Target, Drosophila odorant-binding protein 56h: MKSKFACILLFSCLISYVMAQKAEVAQQVVSCMTENGVTGEELNGLKSGDVKLEDVKDNVKCASQCVMAKLGFMNSKGVIQEDKVMDFFKDDPMKEQAEKALEACGSTTGANPCDTAFQIMVCLEKHVNDLMKA

Starting antibody Fv, with heavy (HC) and light (LC) variable domains: VH: EVQLVQSGAEVKKPGASVKVSCKASGYTFTNYIIHWVRQAPGQGLEWIGGIYPYKGRTKYRRKFQGRVTMTADTSTSTVYMELSSLRSEDTAVYYCTRQQVTGFDVSFAYWGQGTLVTVSS VL: DVQVTQSPSSLSASVGDRVTITCRSSQSITPDFLFNSLSWYLHKPGKAPQLLIYGASDRASGVPDRFSGSGSGTDFTLTISSLQPEDFATYYCLQQDWQTGTFGQGTKVEIK

The site was mostly helical, centred on the target's stretch from Ala26 to Lys47. In the starting design, LC Phe35 and Trp98 met a hydrophobic patch around target Val30 and Met33, while CDR-H2 gathered around target Thr34 and Glu35. Residues are numbered sequentially along each chain, without an antibody numbering scheme. Every complex described here was modelled, and every binding outcome was predicted from those models rather than measured.

## Round 1: HC R57P and LC L34F

With HC R57P in CDR-H2 and LC L34F in CDR-L1, predicted binding was essentially unchanged. HC Arg57 had rested against target Thr34 and Glu35 and hydrogen-bonded to their backbone, whereas proline only grazed Thr34. LC Phe34 exchanged leucine's contact with target Ala6 for Lys4, Ile8 and Phe11. A loss may have offset a gain, or neither may have mattered much. Neither mutation was kept.

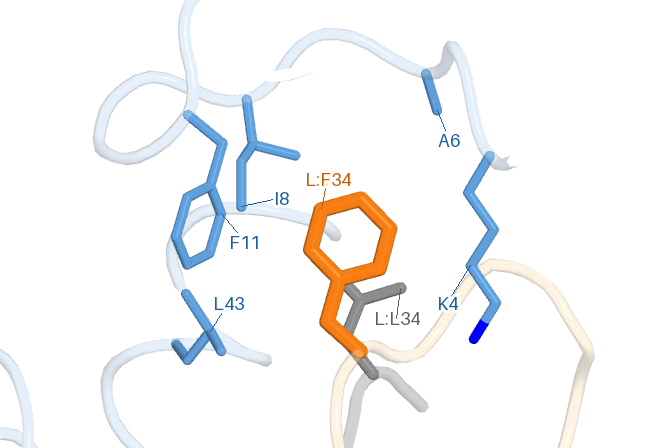
LC L34F near target Lys4, Ala6, Ile8 and Phe11, with the old side chain gray, the new one orange and target residues blue. The close-ups each come from a single predicted structure, whose polar contacts are dashed; the description keeps to bonds found in a majority of the models.

## Round 2: HC Y52L and LC W98Y

Combining HC Y52L in CDR-H2 with LC W98Y in CDR-L3 gave a poorer predicted binder. HC Tyr52 had covered target Ser31, Thr34 and Glu35, and LC Trp98 had spanned target Val30, Met33, Thr34, Thr39, Gly40 and Leu43. The variant could not be placed reliably, so its contacts were unknown, and the pair did not show which mutation was responsible. Both were dropped.

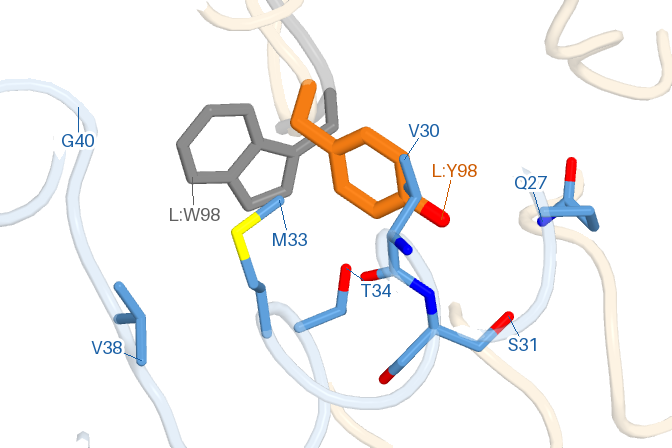
LC W98Y laid onto the earlier design's pose, near target Val30, Met33 and Thr34.

## Round 3: LC W98Y

On its own, LC W98Y ranked worse than the starting design and was set aside. Again the model gave no dependable pose. Tyrosine's single ring probably could not cover the surface from target Val30 to Leu43 as fully as tryptophan's larger indole, which suggested that being aromatic was not enough here.

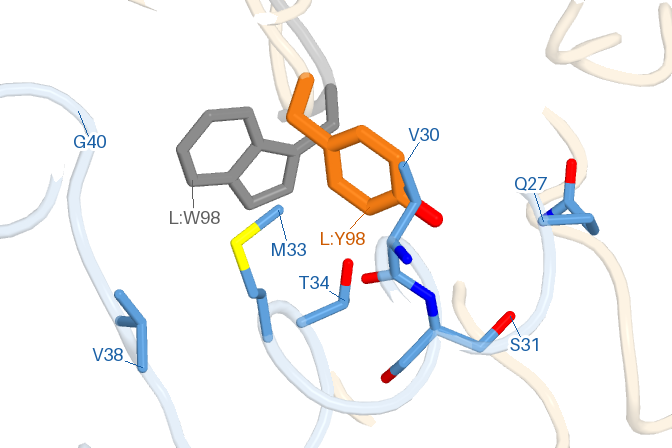
LC W98Y superimposed on the earlier pose, beside target Val30, Met33 and Gly40.

## Round 4: HC Q99L

HC Q99L, in CDR-H3, produced a far better predicted binder, which became the best design so far. Glutamine had brushed target Gln27 and Val30, and leucine only brushed Val30, so direct contacts did not explain the size of the gain. Elsewhere, LC Leu34 picked up target Ile8 and LC Phe35 picked up target Val29. Replacing a polar amide beside the hydrophobic patch may have helped the neighbouring loops settle against it.

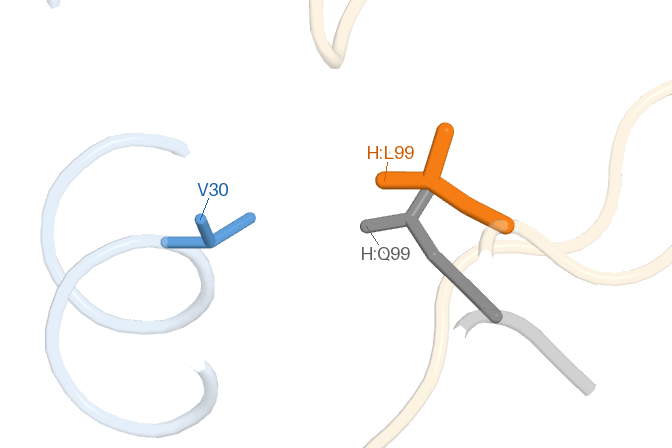
HC Q99L beside target Val30.

## Round 5: HC Y54K and LC F33S

HC Y54K together with LC F33S improved predicted binding, and both were carried forward. In CDR-H2, Lys54 preserved tyrosine's packing against target Glu35 and added a salt bridge to it, despite lying near the like charge of target Lys70. HC Tyr52 also gained a hydrogen bond to Glu35. In CDR-L1, Ser33 gave up phenylalanine's contact with target Asn44 and only skimmed Lys47. Better polar pairing with Glu35 was a plausible cause, though neither mutation was tested alone.

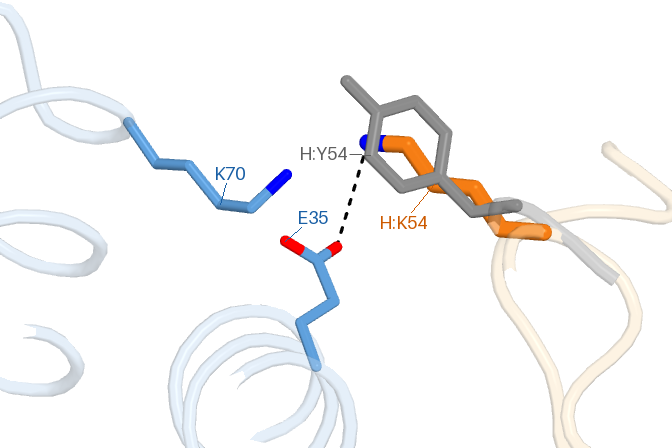
HC Y54K with target Glu35 and Lys70.

## Round 6: HC R57Y and HC D105K

The variant carrying HC R57Y and HC D105K was expected to be a stronger binder and became the best design so far. HC Tyr57 lay against target Glu35, giving up arginine's backbone hydrogen bonds and its packing against Thr34. In CDR-H3, Asp105 had scarcely reached target Lys2, and Lys105 found no lasting partner.

Elsewhere, LC Leu34 gained a backbone hydrogen bond to target Asn44, while LC Asp32 lost its salt bridge to target Lys47 and HC Phe104 lost contact with target Ala6. These mixed changes offered no clear explanation for the gain.

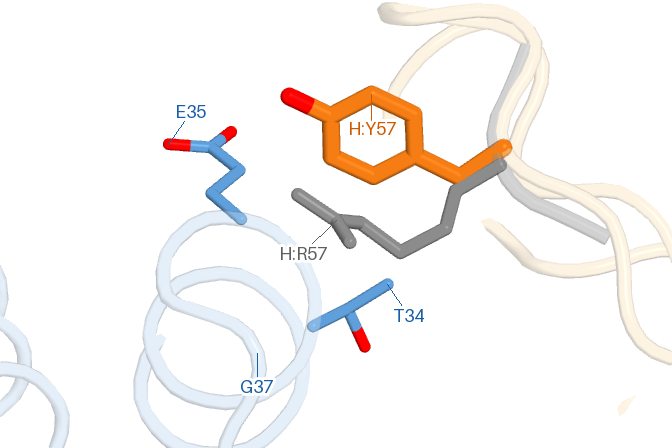
HC R57Y near target Thr34, Glu35 and Gly37.

## Round 7: HC Y52L and LC T100P

Pairing HC Y52L with LC T100P was predicted to be strongly deleterious, and both were discarded. Leucine removed the ring and hydroxyl with which HC Tyr52 had engaged target Glu35, although no trustworthy pose showed what replaced them. LC Thr100 had made no steady contact with the target, but proline restricts the backbone and might have distorted CDR-L3, which carried Trp98.

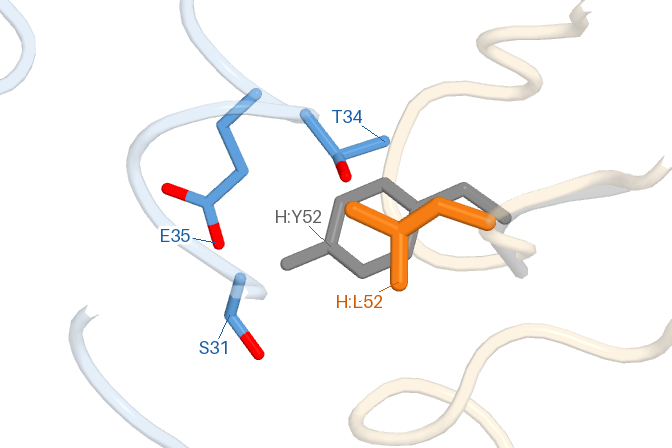
HC Y52L with target Ser31, Thr34 and Glu35.

## Round 8: LC D97L

LC D97L, in CDR-L3, was predicted to be neutral and was not retained. Aspartate had made only glancing contact with target Gly40, and leucine sat more closely against it. Glycine has no side chain to bury, so the extra hydrophobic contact may have been worth little.

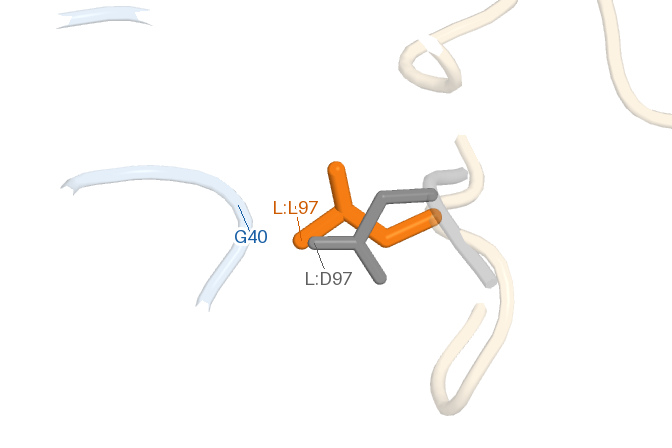
LC D97L beside target Gly40.

## Round 9: LC D32Y and LC W98Y

With LC D32Y and LC W98Y, predicted binding was reduced, and neither was kept. LC position 32, in CDR-L1, remained at the fringe of target Lys47. LC Tyr98 still met target Val30, Met33 and Gly40 and formed hydrogen bonds to the backbone of Val38 and Gly40. However, it lost tryptophan's contacts with Thr39 and Leu43 and the hydrogen bond to Thr34. Taken with round 3, this suggested that new polar bonds could not replace the indole's coverage.

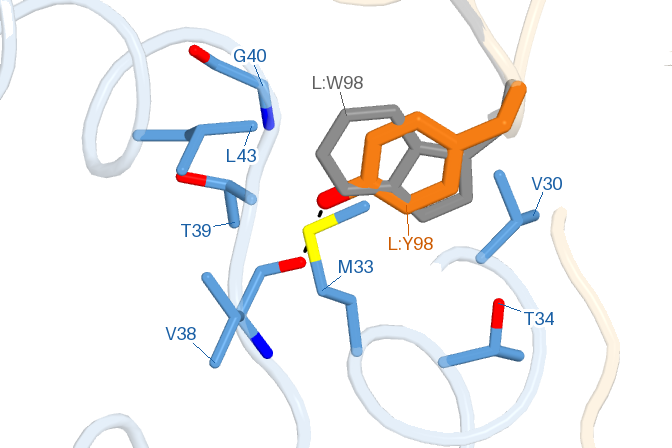
LC W98Y among target Val30, Met33, Thr34, Val38, Gly40 and Leu43.

## Round 10: HC Y52L and HC K54Y

HC Y52L with the reversion HC K54Y ranked about level with the best design so far, which stayed in place. HC Leu52 held on to target Ser31 and Thr34 but no longer reached Glu35, while HC Tyr54 leaned on Glu35 without a salt bridge. Two polar bonds to Glu35 thus disappeared at no evident cost. The restored ring may have compensated, or those bonds may have mattered less than the surrounding packing.

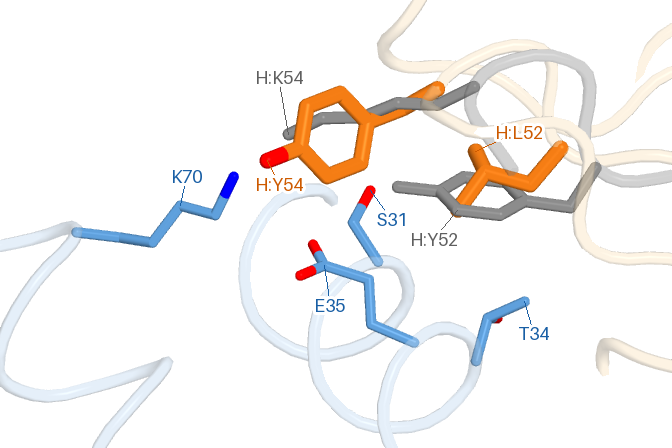
HC Y52L and HC K54Y with target Ser31, Thr34, Glu35 and Lys70.

## Round 11: HC Y52D and LC F35Y

HC Y52D and LC F35Y made a poorer predicted binder and were dropped. HC Asp52 touched only target Thr34 and brought a negative charge to the loop facing Glu35. The salt bridge from HC Lys54 disappeared, as did the backbone hydrogen bond from HC Asn31 to target Gln27, although HC Val101 gained one there. In CDR-L1, Tyr35 traded target Val29 for Leu43 and added a hydroxyl in hydrophobic surroundings. Either mutation could have contributed.

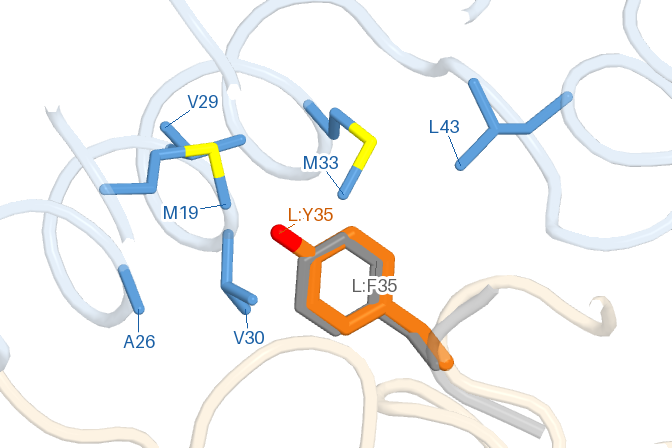
LC F35Y near target Val29, Val30, Met33 and Leu43.

## Round 12: HC Y52F and LC F35M

The combination of HC Y52F and LC F35M ranked far worse and was rejected. HC Phe52 preserved tyrosine's packing, losing only the hydrogen bond to target Glu35. LC Met35 left target Val29, Val30 and Met33 for Leu43 and Asn44, and its neighbour LC Leu34 lost its hold on Leu43, Asn44 and Lys47. This wider disruption pointed to the missing ring at LC 35 as the likelier cause, though that mutation was not isolated.

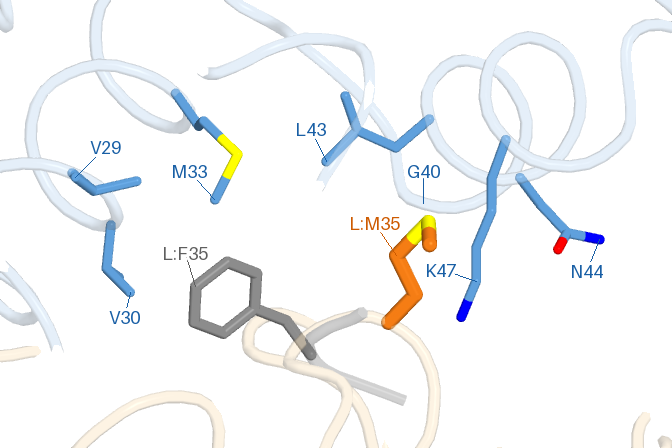
LC F35M with target Val29, Val30, Met33, Leu43 and Asn44.

## Round 13: HC F104I and LC W98T

With HC F104I and LC W98T, the design was expected to be a weaker binder, so neither was carried forward. In CDR-H3, Ile104 hardly reached target Met19, against which phenylalanine had rested. LC Thr98 retained only target Val30 from tryptophan's broad footprint. Both mutations reduced hydrophobic coverage, and gains elsewhere, including a salt bridge from LC Asp32 to target Lys47, apparently did not make up for it.

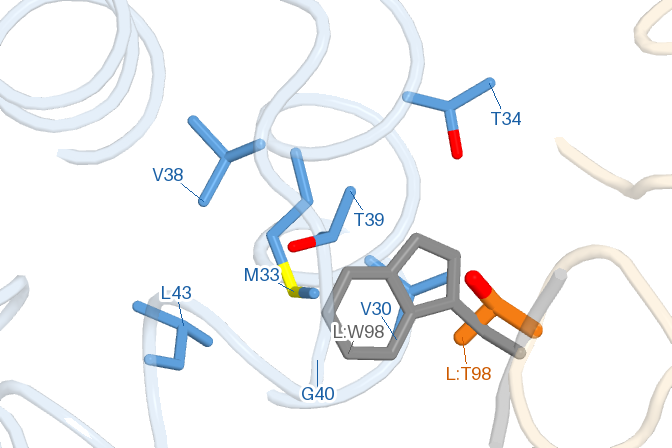
LC W98T among target Val30, Met33, Thr34, Thr39 and Leu43.

## Round 14: LC L34P

LC L34P left predicted binding about the same and was not adopted. Proline maintained leucine's contacts with target Leu43 and Lys47 but lost the backbone hydrogen bond to Asn44. Meanwhile, LC Asp32 regained its salt bridge to target Lys47 and LC Phe35 reached target Met19, which may have balanced the loss.

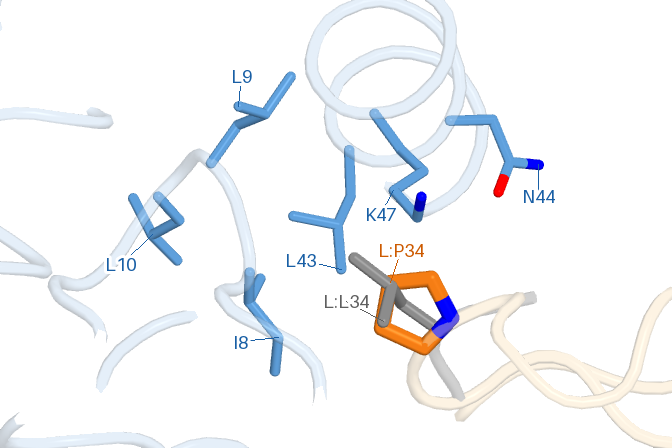
LC L34P near target Leu43, Asn44 and Lys47.

## Round 15: HC Y57L

HC Y57L was predicted to be neutral, and tyrosine was retained. Leucine lay against target Thr34 where tyrosine had met Glu35. The two contacts seemed roughly interchangeable, suggesting that this position did not require an aromatic ring.

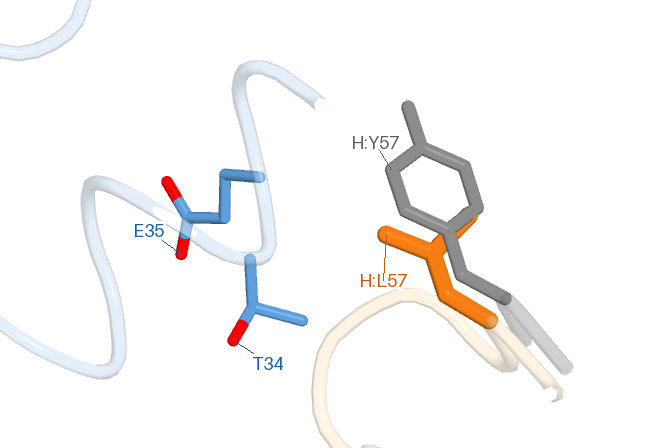
HC Y57L beside target Thr34 and Glu35.

## Round 16: HC Y52T

HC Y52T reduced predicted binding and was not kept. Threonine reached only target Thr34, losing tyrosine's contacts with Ser31 and Glu35. As in round 11, HC Asn31 lost its backbone hydrogen bond to target Gln27 and HC Lys54 lost its salt bridge to target Glu35. A short, polar side chain here probably gave too little support to the neighbouring contacts.

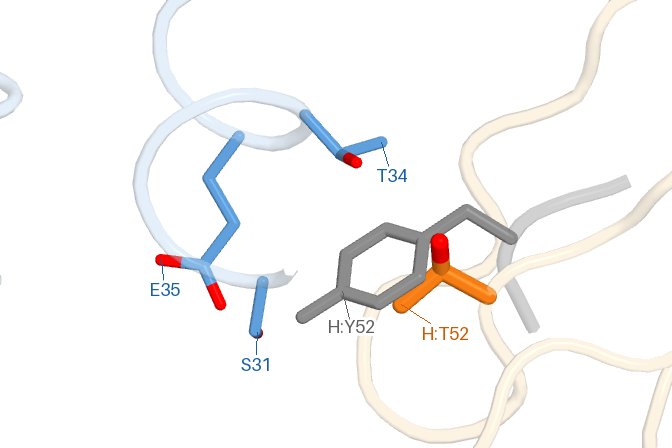
HC Y52T with target Ser31, Thr34 and Glu35.

## The best design overall

The design from round 6 ranked highest, carrying HC Y54K, R57Y, Q99L and D105K along with LC F33S. It was a far better predicted binder than the start, and its interface was modelled with confidence.

Its sequence: VH: EVQLVQSGAEVKKPGASVKVSCKASGYTFTNYIIHWVRQAPGQGLEWIGGIYPKKGYTKYRRKFQGRVTMTADTSTSTVYMELSSLRSEDTAVYYCTRLQVTGFKVSFAYWGQGTLVTVSS VL: DVQVTQSPSSLSASVGDRVTITCRSSQSITPDSLFNSLSWYLHKPGKAPQLLIYGASDRASGVPDRFSGSGSGTDFTLTISSLQPEDFATYYCLQQDWQTGTFGQGTKVEIK

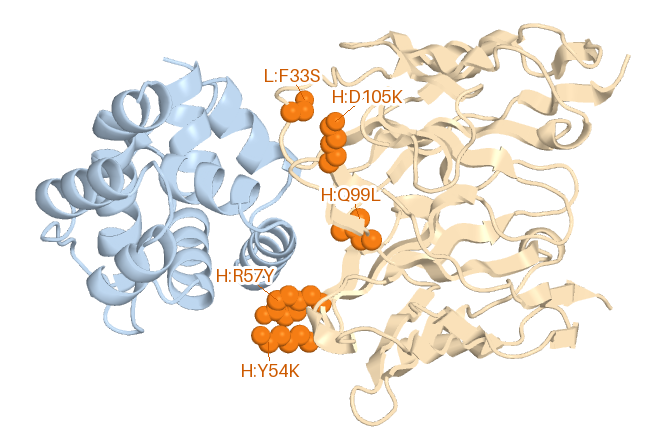
The whole final complex, with the target pale blue, the binder pale orange and side chains that differ from the start as orange spheres.

## What this target wants from a binder

The predictions favored large aromatic side chains over target Val30 and Met33, namely tryptophan at LC 98 and phenylalanine at LC 35. Beside that patch, they strongly preferred leucine to glutamine at HC 99. HC Val101 and Phe104 extended the hydrophobic contact to target Ala26 and Met19, and HC Asn31 and Tyr32 met target Gln27, though none was varied alone.

Around target Ser31, Thr34 and Glu35, the predictions favored a bulky residue at HC 52, with tyrosine the safest choice and leucine tolerated only alongside HC Tyr54. HC Lys54 suited the negative charge of Glu35, but its salt bridge was not shown to be essential. HC 57, LC 34 and LC 97 accepted the hydrophobic alternatives tried singly, with no clear predicted gain.

The predictions argued against shrinking LC Trp98 or placing a short, polar residue at HC 52. On the less certain evidence of paired mutations, they also disfavored replacing LC Phe35 or introducing proline at LC 100.